A binder at this site faces a mixed chemical problem: it must cover nonpolar side chains while accommodating the glutamates and glutamines that lie among them. The target is the putative septation protein SpoVG from Acholeplasmataceae, and the site spans a helix and a neighboring strand-and-loop segment. The binder is a nanobody, numbered sequentially rather than by an antibody scheme. Every structure and outcome here is a model's prediction, not an experimental finding.

Target sequence: MKVTDVKIRKINGESRLRGVASIAFDDCFVVNDIRIIEGEKGIFIAMPSRKTTKGTFRDIAHPVNTETRQVIEESILTKYQDVLNNPVEDKPEQEN

Starting binder: EVQLVESGGGLVQAGGSLRLSCVASGIDVSKNKMAWYRQPPGNERDWVATILRKVILYADSVKGRFTVSRDNAKNTLYLQMNSLEPEDTATYYCWDGDNEIWGQGTLVTVSS

Backbone model:
Amino acid sequence: MKVTDVKIRKINGESRLRGVASIAFDDCFVVNDIRIIEGEKGIFIAMPSRKTTKGTFRDIAHPVNTETRQVIEESILTKYQDVLNNPVEDKPEQEN
Amino acid sequence: EVQLVESGGGLVQAGGSLRLSCVASGIDVSKNKMAWYRQPPGNERDWVATILRKVILYADSVKGRFTVSRDNAKNTLYLQMNSLEPEDTATYYCWDGDNEIWGQGTLVTVSS
């Protein structure tokens, strides 16, 4: 399973929410509403969740092992870094 | 087995520079999610920067002045702090996010 696309909408403001991400796997499966959060434990991603009838939150999609969590987090944070470094527009001929 | 040891803190004048080191054992700093935090006197611990493989992200308050790097051969994480301000006075901590382990911290005092 490999990440084939990442899209980010940057959130400006004073809240802990820094962005909302979508991630595509193998060009065939997308997870939306992944949040990029700056909190007491640094910058991290939070998987999309739903409020239960008991008022708690349950993830509707999540990695089940550390390696997969790191892949997802690295992919999203890489794109987030690119968005921060190119806030107005992408530089289509600039390579890393 | 995992241990993080910070060093390099001290007293420095405003506008000065300081380089902090975090020597790690029991982990590989090139693979783990690593971070720098700081705790100003009487305040909560604040995020400073994160490094995860090739990704480096900074808090807005230090962007442009602080640089994270690592030396994989020495298994060491660095924080280069330039253009220091009195507001940067804090105990600086190294953090391994994969194991949730903190170092002991190193005190940085920036005087006017």

Initially, the binder's CDR2 loop lies along the target helix from E73 to Q81. Binder K33 forms a salt bridge with target E73, while framework residues Y37 and W47 meet the target segment between E38 and I43. Each candidate is compared with the working design, the best so far.

## Candidate 1: V55Q

Binder V55, in CDR2, rests against target L77, T78 and Q81. The V55Q variant loses predicted affinity. It cannot be placed reliably, perhaps because a long, polar side chain suits this spot less than compact valine.

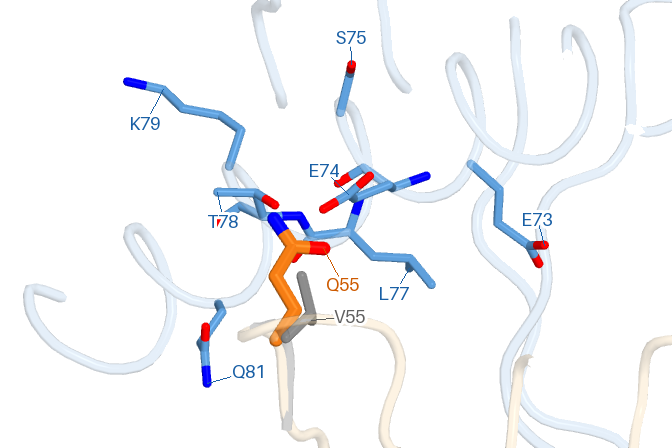
V55Q overlaid on the earlier pose near L77, T78 and Q81, with the old side chain gray, the new one orange and target residues blue. In every panel, a dashed line is a polar contact in that particular model; the description keeps to bonds found in a majority of the models.

## Candidate 2: L57Y

Binder L57, also in CDR2, contacts target I43, L77, Y80 and Q81. With L57Y, modelled affinity worsens. No dependable pose emerges; tyrosine's hydroxyl may be hard to accommodate in this largely nonpolar patch.

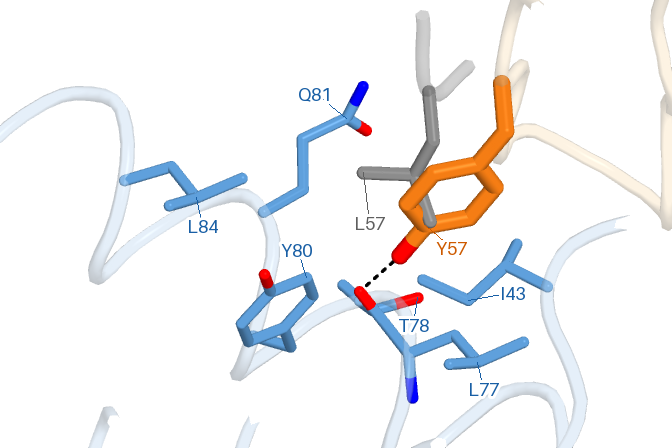
L57Y near target I43, L77, Y80 and Q81.

## Candidate 3: L52Y+V55F

In CDR2, L52 lies against target E73 and E74, and V55 against L77, T78 and Q81. The L52Y+V55F variant shows poorer predicted binding. Its placement is uncertain. Two added rings may crowd the helix, but neither can be blamed individually.

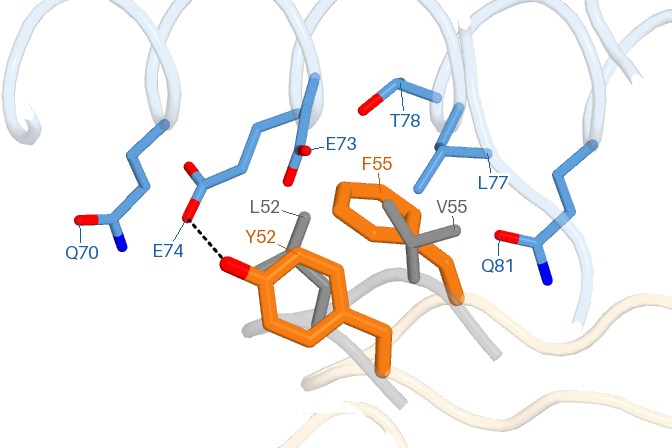
L52Y+V55F near target E73, E74, L77 and Q81.

## Candidate 4: L52E

Now only L52, the neighbor of target E73 and E74, changes. According to the model, L52E decreases binding. There is no trustworthy pose, but replacing a nonpolar contact with a charge plausibly hurts, especially beside two like charges.

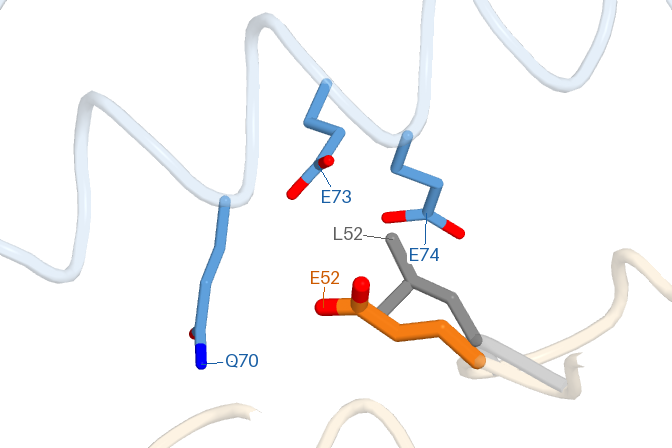
L52E overlaid on the earlier pose near target E73 and E74.

## Candidate 5: L57F

L57 bridges target I43 on the strand and L77, Y80 and Q81 on the helix. The prediction for L57F is a large gain, and this becomes the working design.

Phenylalanine keeps the same partners, probably filling the patch better than leucine without bringing tyrosine's hydroxyl. Elsewhere, binder N32 and R53 gain hydrogen bonds to target Q70 and W47 reaches target K41, while Y37 loses its bond to the backbone of target G42.

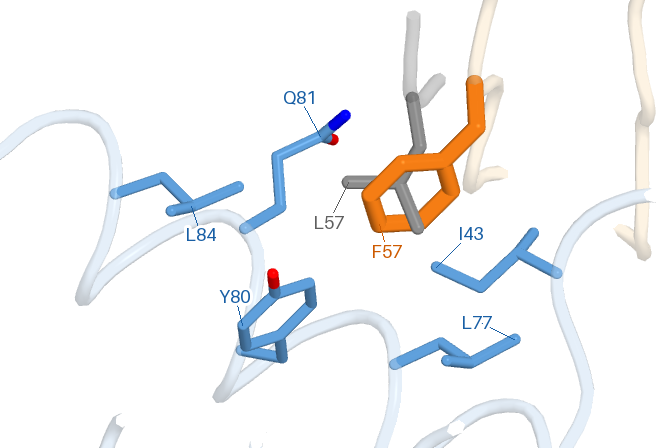
L57F near target I43, L77, Y80 and Q81.

## Candidate 6: V55T

V55 now touches target L77 and Q81. The V55T variant is expected to bind worse. Threonine turns to target E74 and hydrogen-bonds there, while binder N32 and R53 lose their bonds to Q70, and K33 its bond to target I43. The new polar contacts apparently fail to repay those given up.

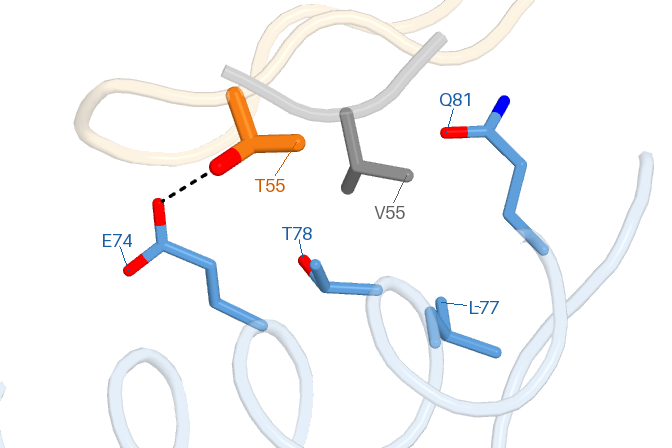
V55T near target E74, L77 and Q81.

## Candidate 7: R53Y

Binder R53, in CDR2, hydrogen-bonds to target Q70 and leans on E74. The R53Y variant loses much of its predicted affinity. The model cannot settle on a pose; a broad, rigid ring may fit poorly against this part of the helix.

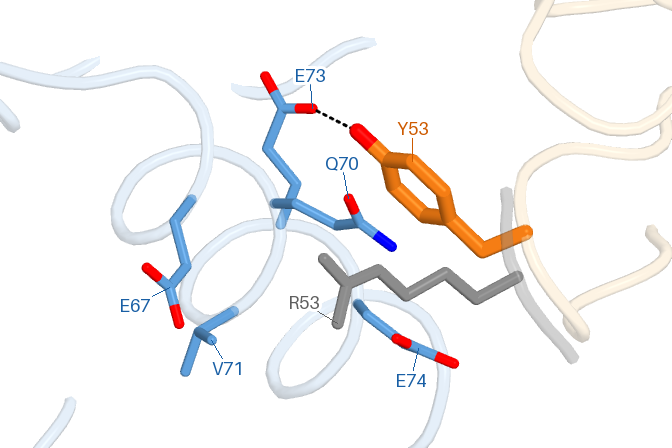
R53Y near target Q70, V71 and E74.

## Candidate 8: R53M+I56L

R53 contacts target Q70 and E74, while I56, also in CDR2, bonds through its backbone to target Q81. With R53M+I56L, computed affinity worsens sharply. No reliable structure is available to explain why, and the two effects cannot be separated.

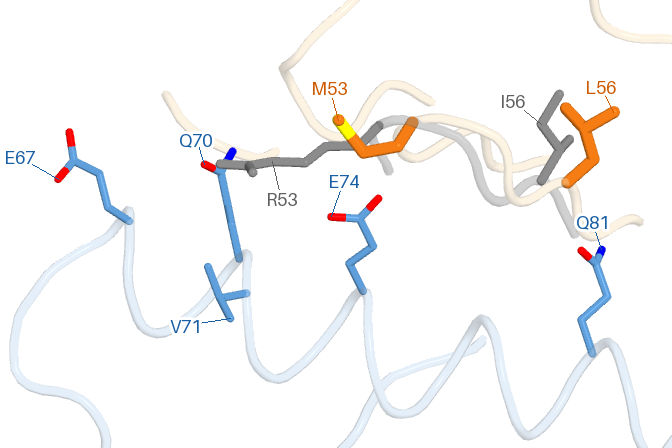
R53M+I56L near target Q70, E74 and Q81.

## Candidate 9: F57L+D98Y

F57 occupies the patch around target I43 and L77. Binder D98, in CDR3, touches target T66, hydrogen-bonds to Q70 and forms a salt bridge with R69. The F57L+D98Y variant shows poorer predicted binding.

Leucine keeps the ring's partners, but Y98 only touches Q70, and the contacts that arrived elsewhere with L57F disappear. Either substitution could contribute.

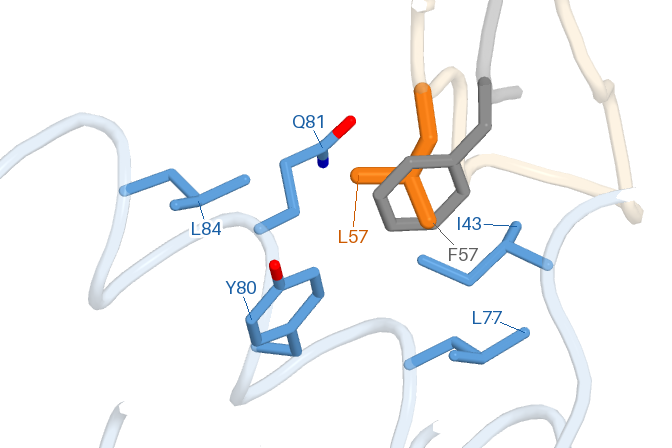
The F57L substitution near target I43, L77, Y80 and Q81.

## Candidate 10: N32H+D98V

Binder N32, in CDR1, hydrogen-bonds to target Q70, and D98 engages T66, R69 and Q70. According to the model, N32H+D98V increases binding, so both substitutions are carried forward.

H32 only grazes Q70, and V98 rests against T66 and Q70 without the salt bridge. Binder K33 gains a backbone hydrogen bond to Q70 as R53 loses its own bond there. The old polar contacts seem dispensable, although neither substitution can take the credit alone.

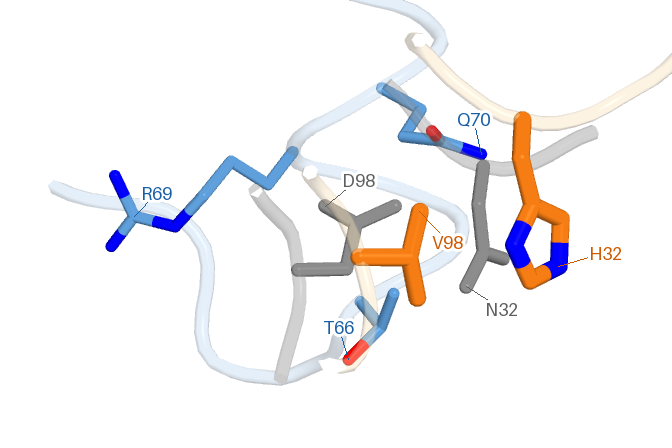
N32H+D98V near target T66, R69 and Q70.

## Candidate 11: R53I

R53 now lies against target E74 and forms a salt bridge with it. The prediction for R53I is a gain, and it joins the working design.

Isoleucine still touches E74, and the binder backbone at positions 53 and 54 now hydrogen-bonds to that glutamate. Binder L52 also reaches target L77, which V55 leaves. A compact, branched side chain may let the loop settle so that backbone bonds replace the salt bridge.

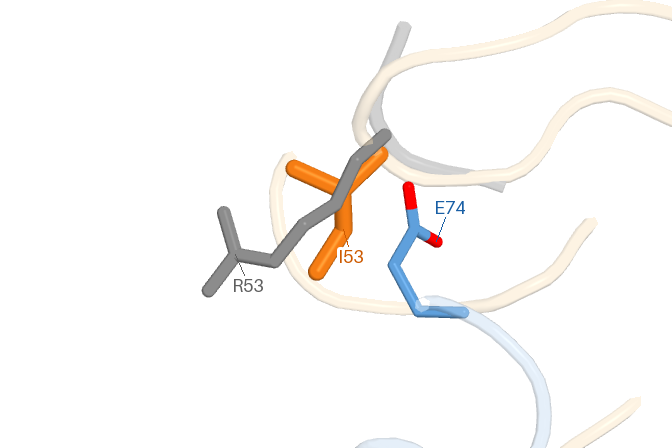
R53I beside target E74.

## Candidate 12: K54D

Binder K54, in CDR2, bonds to target E74 through its backbone. The K54D variant is expected to bind far worse. The backbone bond survives, but aspartate puts a negative charge close to E74, making repulsion the likely cause. Binder E44 also approaches target E40, another like-charged pair.

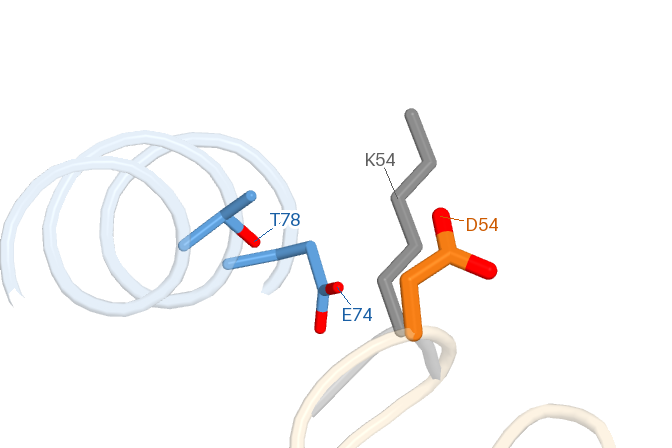
K54D near target E74 and T78.

## Candidate 13: F57G

F57 covers target I43, L77, Y80 and Q81. The F57G variant suffers a large loss of predicted affinity. It has no dependable pose, presumably because glycine leaves the patch unfilled and loosens the loop.

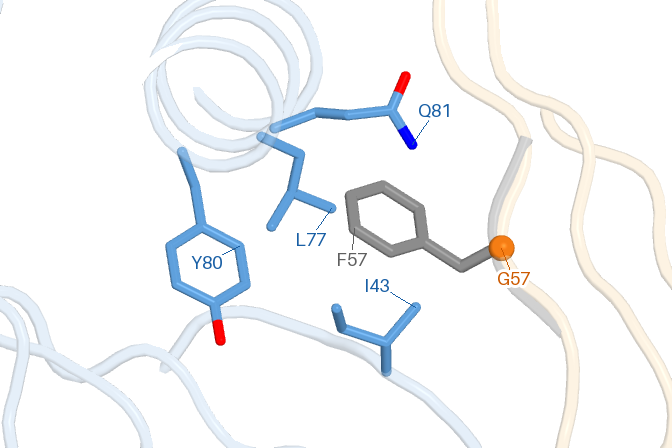
F57G overlaid on the earlier pose near target I43, L77, Y80 and Q81.

## Candidate 14: I53L

I53 meets target E74 through both packing and a backbone hydrogen bond. With I53L, modelled affinity worsens. Leucine still touches E74 but loses the bond, and binder T50 loses contact with target I43. Since these residues are isomers, shape probably matters: isoleucine branches at the beta carbon, closer to the backbone.

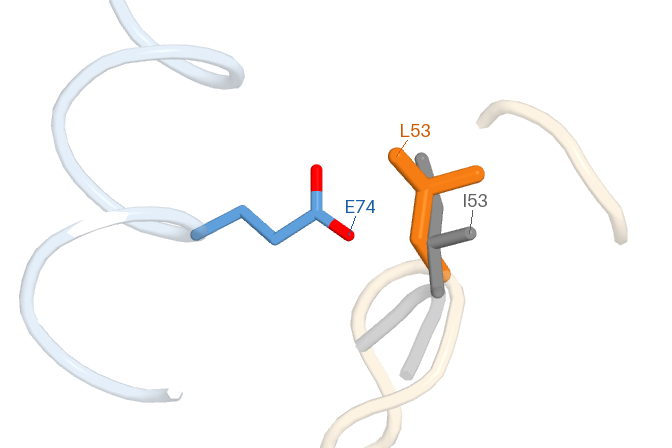
I53L beside target E74.

## Candidate 15: F57L

This time F57, which spans target I43, L77, Y80 and Q81, reverts on its own. The F57L variant shows much poorer predicted binding. Leucine reaches only I43 and L77, and binder K33 and W47 lose hydrogen bonds to the target backbone. The ring seems to steady the wider interface.

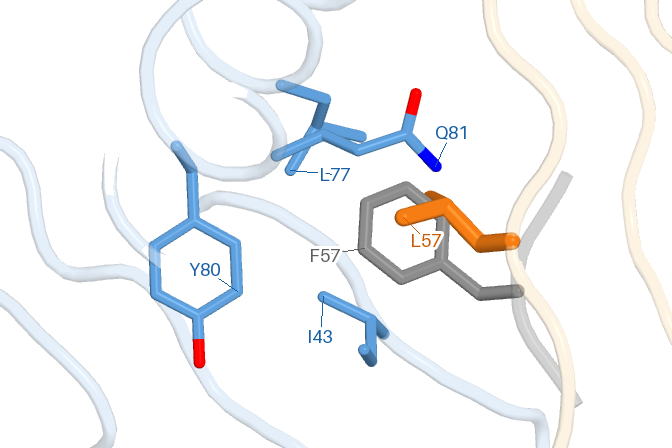
F57L near target I43, L77, Y80 and Q81.

## Candidate 16: T50H+L52S

In CDR2, T50 touches target I43, and L52 touches E73, E74 and L77. According to the model, T50H+L52S greatly decreases binding. The pose is unresolved. Histidine may crowd I43, serine may give up needed nonpolar contact, or both.

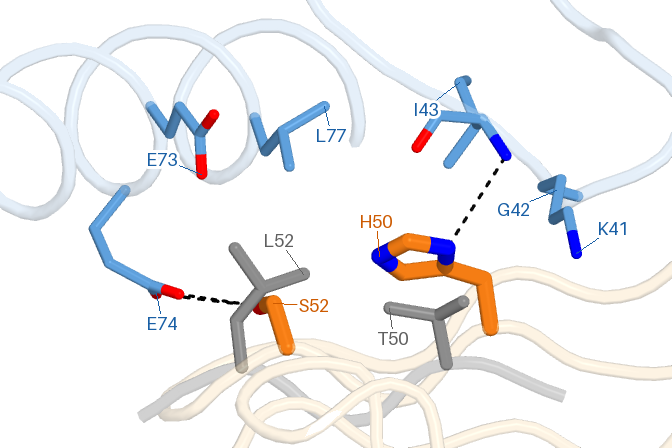
T50H+L52S near target I43, E73, E74 and L77.

## Candidate 17: I53V

I53 lies against target E74 and bonds to it through the backbone. The prediction for I53V is essentially no change, and the working design keeps isoleucine. Valine preserves both contacts, supporting the inference that beta branching matters more than the extra carbon.

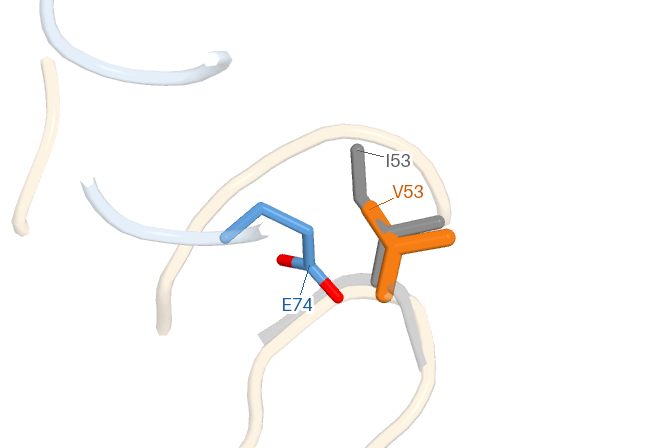
I53V beside target E74.

## Candidate 18: F57D

F57 sits among target I43, L77, Y80 and Q81. The F57D variant is expected to bind far worse. It cannot be positioned with confidence. Aspartate probably both underfills the patch and pays to bring a charge into nonpolar surroundings.

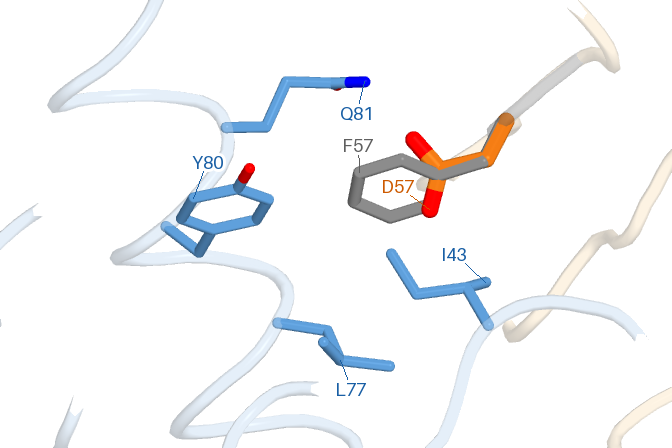
F57D overlaid on the earlier pose near target I43, L77, Y80 and Q81.

## Candidate 19: L52K

L52 contacts target E73, E74 and L77. The L52K variant loses much of its predicted affinity. No reliable pose emerges, although lysine complements the glutamates in charge. Since L52E also loses, leucine's nonpolar packing seems to matter more than either charge.

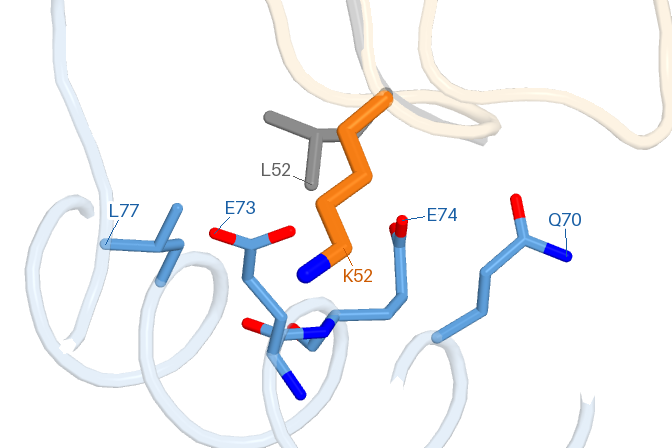
L52K overlaid on the earlier pose near target E73, E74 and L77.

## What this target wants

The best design overall is candidate 11, carrying N32H+R53I+L57F+D98V. It is predicted to bind far better than the starting nanobody, with a confidently modelled interface.

Final sequence: EVQLVESGGGLVQAGGSLRLSCVASGIDVSKHKMAWYRQPPGNERDWVATILIKVIFYADSVKGRFTVSRDNAKNTLYLQMNSLEPEDTATYYCWDGVNEIWGQGTLVTVSS

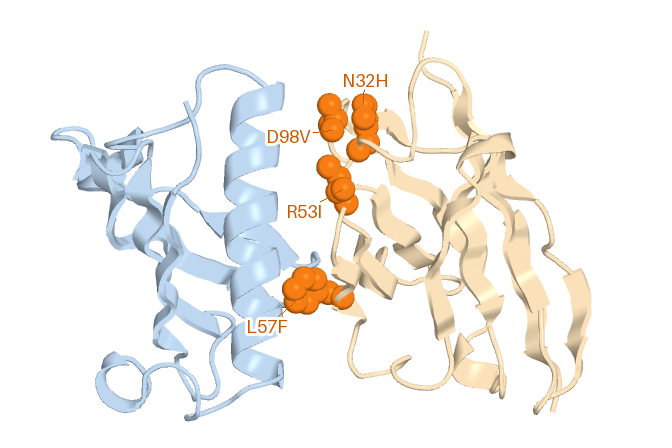
The whole final complex, with the target pale blue, the binder pale orange and side chains that differ from the start as orange spheres.

The predictions favor an interface centered on CDR2. Binder position 57 prefers phenylalanine against target I43, L77, Y80 and Q81. Position 53 prefers isoleucine or valine, with the backbone at 53 and 54 bonding to target E74. Leucine at 52 and valine at 55 supply nonpolar contact along the helix.

Around this core, binder K33 pairs with target E73, Y37 and W47 hold the target's strand and loop, and I56 bonds to Q81, though none is tested alone. H32 and V98, near target Q70, are favored as a pair.

The predictions argue against either charge at 52, leucine or tyrosine at 53, aspartate at 54, polar side chains at 55, and a smaller, charged or hydroxyl-bearing residue at 57. Even beside this helix's glutamates, they favor well-fitted nonpolar side chains and backbone hydrogen bonds.